The starting design is a 69-residue minibinder that lays its second and third helices against a peptidase from Cytophagales. The structures and binding changes described here are a model's predictions, not measurements.

Target sequence: MKTLIGRKDKADFPELLLTNINVKINTGAYTSSIHCNDFQELEEDGETYVEFCLLNPTNPKHSGQRIKTKHFEKKVIKNAQGELEESLILKTIVVIFGQEHLIDLALRTPTDSKYPVSLGRKFLSNRFMVDTSERDLSFKRKQNYRSRKRY

Starting design: GDEEVAAEMEAIYETYAEKIRAARSQEEKRRLYLEAVNELMDAFEKGTDPEELRSERYNLLMRLQELLQ

Predicted structure:
Amino acid sequence: MKTLIGRKDKADFPELLLTNINVKINTGAYTSSIHCNDFQELEEDGETYVEFCLLNPTNPKHSGQRIKTKHFEKKVIKNAQGELEESLILKTIVVIFGQEHLIDLALRTPTDSKYPVSLGRKFLSNRFMVDTSERDLSFKRKQNYRSRKRY
Amino acid sequence: GDEEVAAEMEAIYETYAEKIRAARSQEEKRRLYLEAVNELMDAFEKGTDPEELRSERYNLLMRLQELLQ
């Protein structure tokens, strides 16, 4: 049974120390993405890592925290201009509607978009039905649950 | 088997929970948490039943995250 999701919401990425981060539901994209201000590849003890800071520095959720991980892959994909571009894809978890899911997140240079996270078809397929007239369905559910739990 | 993976993830949790409780700054606690994230993921990838192990790993992450408060 698929869960109803609106055109935008908030989600958590616990491995990235992000809580209630703004996400847009983007059926026009295959791979989900997150804004990343900088990133670099490092080699330590024969292992390759990627190190990065997430989000645009102007985003209120930006902390300056550097994250280092080996749980990524590199893929060459076409960008919106049809040009081949190498992308770093994080393999991590997202929490939405109270459930954790594995997700692939491409690191993308920030744009003017107000949504640092874009959830694409790879993540949405077989999990969600999209109703573009709705918004914040997960976040409203999360807030209602917390109000009722009050200890 | 996956029982050994679960035991490994528990051991990682116990190690990092102790380190995080002893840490004296929020910066150090966040760094230790992120190290634990990497260690738990390495252990998780050894498993064969991702649905059960994923839920257990997430619960351990939430318990560690509570220590950052």

Binder helix 2 runs from target Pro14, Glu15 and Leu17 along the stretch from Gln65 to His71. Helix 3 also meets Pro14 and Glu15, and reaches strand residues Val95, Glu100 and Leu102. All substitutions are in the binder, and each variant is built on and compared with the baseline, the best design so far.

## Variant 1

Met41→Asp + Arg54→Asn is predicted to bind much more weakly, with no reliable placement on the target. In the baseline, Met41 rests against target His71, while Arg54 lies along target Leu102 and forms a salt bridge with Glu100. Both replacements are short and polar and may leave these surfaces uncovered, but their effects cannot be separated.

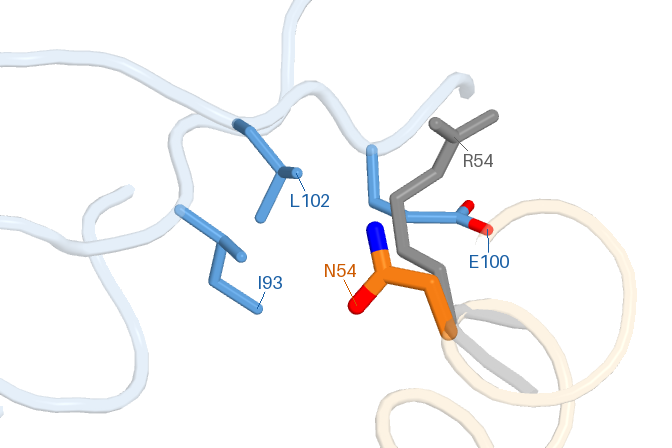
Arg54→Asn overlaid on the baseline pose near target Ile93, Glu100 and Leu102, with the old side chain gray, the new one orange and target residues blue. Dashes in these pictures mark polar contacts in a single prediction; the text follows the consensus of the predictions, so the two can differ.

## Variant 2

Tyr58→Glu + Leu68→Phe is far less likely to bind, by the model, and its position is uncertain. Tyr58 had covered target Pro14, Val95 and Glu100, whereas Leu68 only grazed target Leu17. A carboxylate beside nonpolar residues and another acid is a plausible cause, though the phenylalanine may contribute.

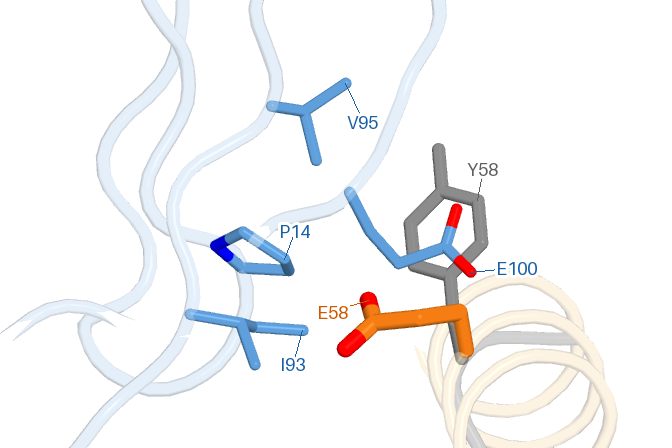
Tyr58→Glu overlaid on the baseline pose, with target Pro14, Ile93, Val95 and Glu100.

## Variant 3

With Thr48→Lys + Leu61→Ile, predicted binding is improved. Loop position 48 makes no lasting target contact with either residue. Ile61 keeps leucine's contact with target Glu15 and adds Pro14, while binder Asn38 and Tyr58 settle against target Thr69 and Ile93, respectively. Earlier branching of the side chain may fit better here, although neither substitution is tested alone. Both enter the baseline.

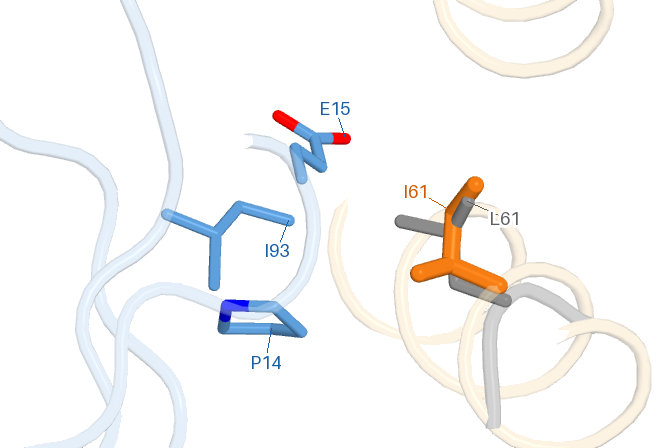
Leu61→Ile beside target Pro14, Glu15 and Ile93.

## Variant 4

Pro50→Glu + Ile61→Val is predicted to bind more tightly, and both are carried forward. Glu50 lies against target Leu102, which proline scarcely reached, and the smaller Val61 retains target Pro14 and Glu15. The gain could come from glutamate's longer reach, a more comfortable fit at 61, or both.

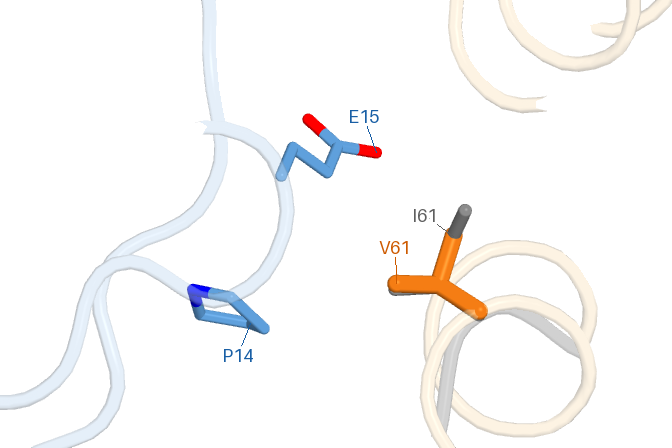
Ile61→Val beside target Pro14 and Glu15.

## Variant 5

Arg54→Leu + Arg57→Ile sharply reduces predicted binding and leaves no dependable pose. In this baseline, Arg54 lies across target Glu100, His101 and Leu102, and Arg57 touches target Ile93 and pairs with Glu15. The variant removes that salt bridge and two positive charges near target acids, so this result alone cannot assign the loss.

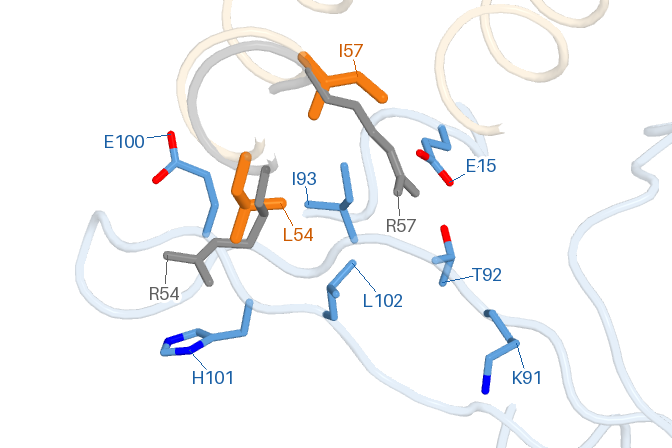
Arg54→Leu + Arg57→Ile among target Glu15, Lys91, Thr92, Ile93 and Glu100 to Leu102.

## Variant 6

Asn38→Trp is predicted to bind far worse, and the model cannot place it with confidence. Asn38 had hydrogen-bonded to target Thr69 and the backbone of Lys68. The large indole probably cannot fit this close to the strand or reproduce the amide's bonding.

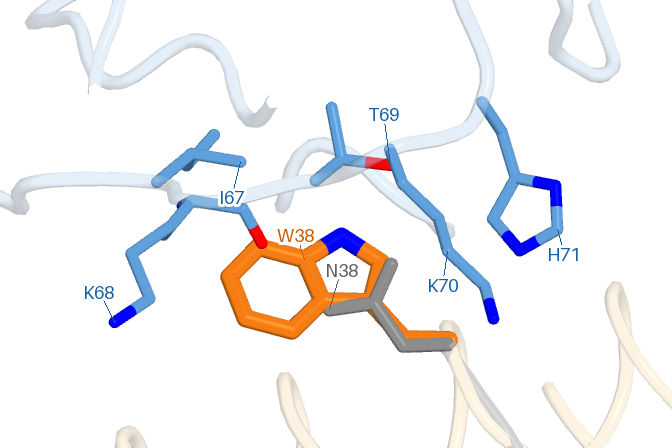
Asn38→Trp overlaid on the baseline pose, with target Ile67 to His71.

## Variant 7

For Glu27→Gln, predicted binding is greatly reduced. Neither side chain at this helix 2 position contacts the target consistently, and the only contact lost is between binder Leu34 and target Ile67. The contacts do not explain so large an effect.

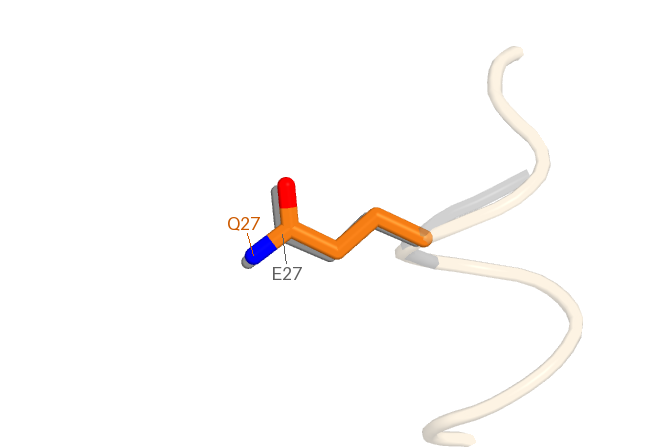
Glu27→Gln, with no target residue close enough to show.

## Variant 8

Tyr33→Leu + Asp42→Gln is much less likely to bind, by the model, and yields no trustworthy pose. Tyr33 had touched target Leu17 and hydrogen-bonded to the Pro14 backbone, a bond leucine's side chain cannot make. Asp42 had a hydrogen bond to target His71 and a salt bridge with Lys70, which neutral glutamine cannot keep. Either loss could matter.

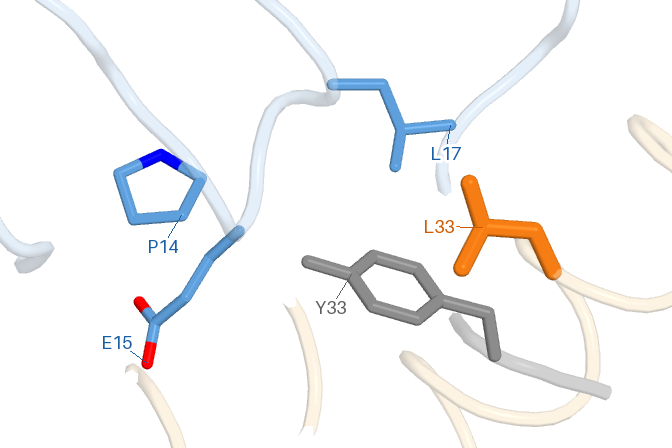
Tyr33→Leu near target Pro14, Glu15 and Leu17.

## Variant 9

Arg30→Glu + Gln65→Val is predicted to bind much more weakly, with its placement unresolved. Arg30 had stretched along target Leu17 and hydrogen-bonded to the target's Gln65. The binder's own Gln65 only brushed target Pro14 and Leu17. Shortening residue 30 and reversing its charge seems the likelier cause, but is not isolated.

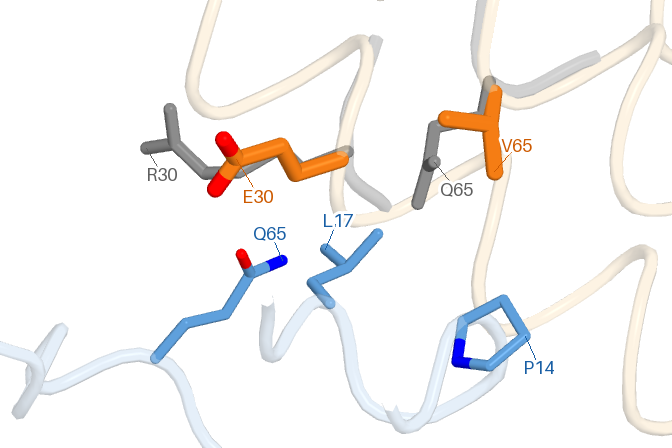
Binder Arg30→Glu + Gln65→Val near target Pro14, Leu17 and Gln65.

## Variant 10

Asn38→Val + Glu45→Ser causes a large fall in predicted binding, and no convincing pose emerges. Valine's side chain cannot make the hydrogen bonds of Asn38 to target Lys68 and Thr69, and serine may be too short to replace the Glu45 bond to target His71. Both could weaken this polar edge of the interface.

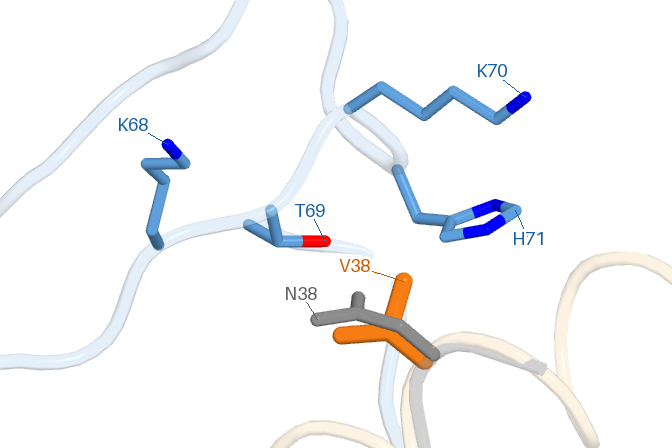
Asn38→Val overlaid on the baseline pose, with target Lys68 to His71.

## Variant 11

Arg54→Leu alone is predicted to bind better and becomes the baseline. Leucine keeps arginine's contacts with target Glu100, His101 and Leu102 and adds Ile93, while binder Ser55 gains a hydrogen bond to Glu100. A compact hydrophobic side chain appears to suit the patch formed by Ile93 and Leu102. This also points to Arg57→Ile, alone or in combination, as the source of the loss in variant 5.

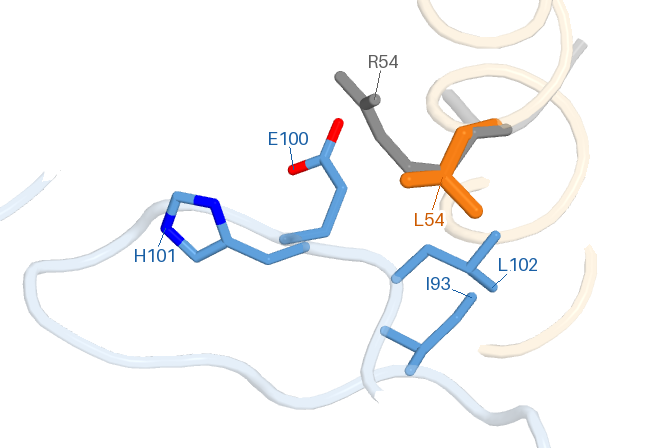
Arg54→Leu against target Ile93, Glu100, His101 and Leu102.

## Variant 12

Asn38→Gln leaves predicted binding essentially unchanged and is not adopted. Glutamine still touches and hydrogen-bonds to target Thr69, but the bond to the Lys68 backbone and the one from residue 38's own backbone to target His71 disappear. Binder Arg30 also loses its packing against target Gln65. An amide that reaches Thr69 may be enough here, something neither tryptophan nor valine offers.

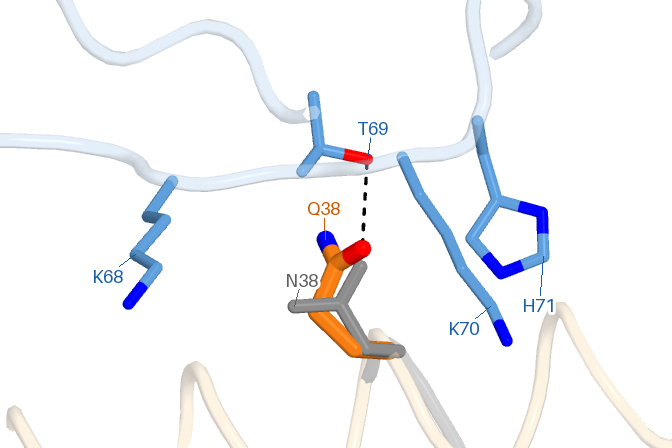
Asn38→Gln beside target Lys68, Thr69, Lys70 and His71.

## Variant 13

Val37→Ile + Leu54→Ile is predicted to bind about as well as the baseline, which stays in place. Ile37 meets target Glu15 as valine did. Ile54 holds target Ile93 and Leu102 but gives up Glu100 and His101, while binder Asn38 and Asp42 gain packing against target His71. These shifts may offset one another.

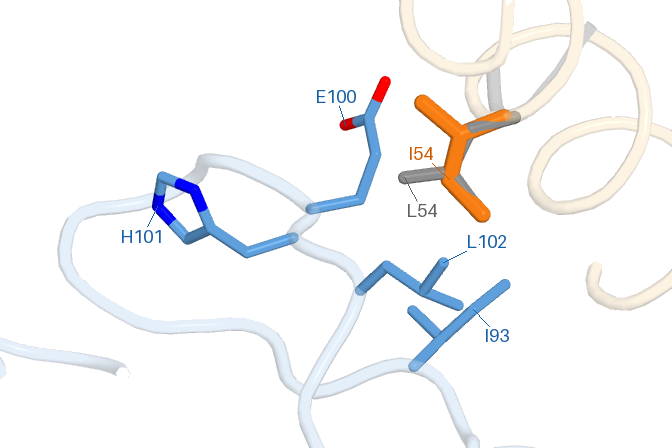
Leu54→Ile near target Ile93, Glu100, His101 and Leu102.

## Variant 14

Leu34→Glu is predicted to bind worse. Leucine had nestled among target Leu17, Gln65 and Ile67, whereas glutamate lies against Lys68 and hydrogen-bonds to its backbone. Binder Gln65 picks up target Leu17 and a bond to the Pro14 backbone, but binder Met62 loses Pro14. The new polar contacts apparently do not repay the lost hydrophobic ones.

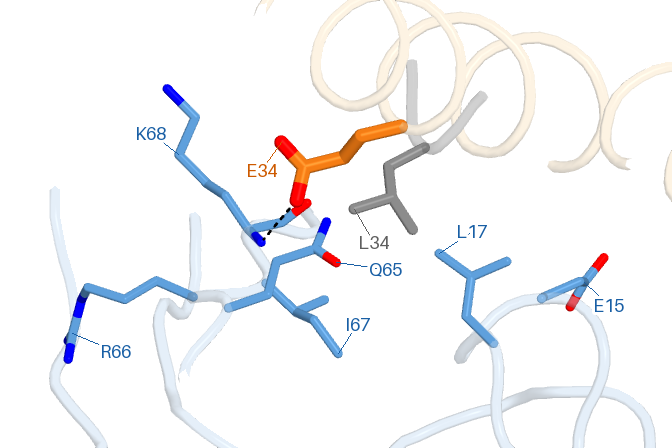
Leu34→Glu among target Glu15, Leu17 and Gln65 to Lys68.

## Variant 15

Arg30→Asp + Arg57→Glu is far less likely to bind, by the model, which finds no reliable arrangement. Aspartate is probably too short to span target Leu17 and Gln65 as Arg30 did, and Glu57 puts a like charge where arginine paired with target Glu15. The result agrees with earlier losses involving these arginines, without separating them.

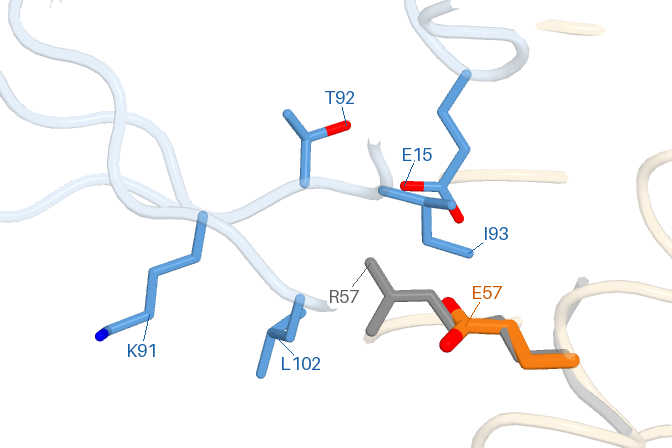
Arg57→Glu overlaid on the baseline pose, with target Glu15, Lys91, Thr92, Ile93 and Leu102.

## Variant 16

With Tyr58→Val, predicted binding is reduced. Valine keeps target Ile93 and Glu100 but no longer reaches Pro14 or Val95. Binder Leu34 and Leu54 lose target Ile67 and His101, respectively, and the bond from binder Ser55 to Glu100 breaks. The aromatic ring seems to span a surface too wide for valine.

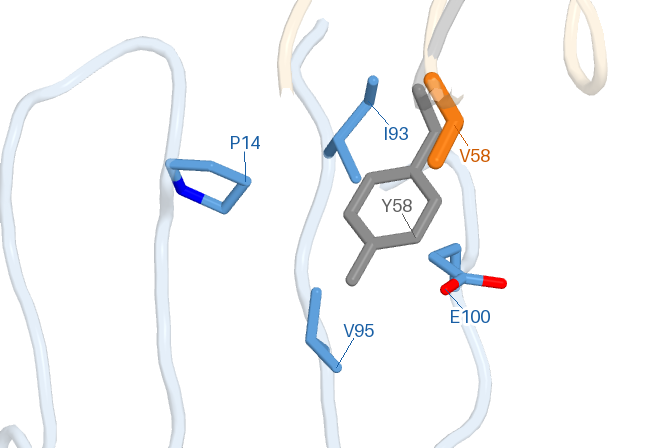
Tyr58→Val near target Pro14, Ile93, Val95 and Glu100.

## Final design

The best design is variant 11, which differs from the start by Thr48→Lys + Pro50→Glu + Arg54→Leu + Leu61→Val. It is predicted to bind much more tightly than the start, and its interface is modelled with confidence.

Final sequence: GDEEVAAEMEAIYETYAEKIRAARSQEEKRRLYLEAVNELMDAFEKGKDEEELLSERYNLVMRLQELLQ

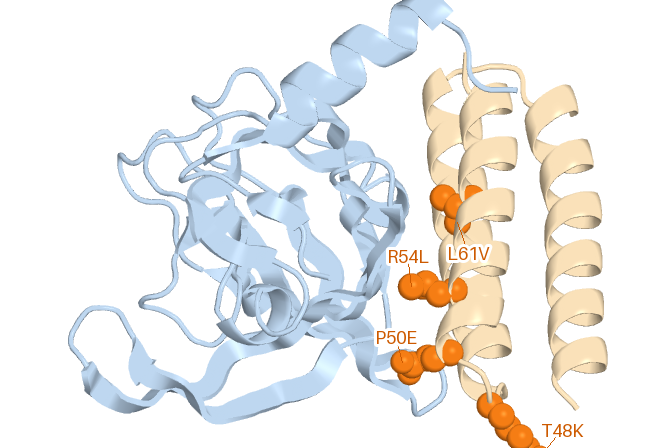
The final complex, with the target pale blue, the binder pale orange and side chains that differ from the start as orange spheres.

The predictions favor hydrophobic cover over the target's nonpolar patches: leucine at binder position 34 for target Leu17 and Ile67, leucine or perhaps isoleucine at 54 for Ile93 and Leu102, and tyrosine at 58 for Pro14, Ile93 and Val95. At 38 they favor an amide, asparagine or glutamine, bonded to target Thr69.

Paired substitutions give less direct support for a small branched residue at 61, Glu50 against target Leu102, and Arg57 opposite target Glu15. They likewise suggest keeping binder Arg30 and Tyr33 by target Leu17, and binder Met41, Asp42 and Glu45 around target Lys70 and His71.

The predictions disfavor tryptophan at 38, glutamate at 34, valine at 58 and, less certainly, acids at 30, 41, 57 and 58. They also favor leaving binder Glu27 in place, although it has no consistent contact with the target.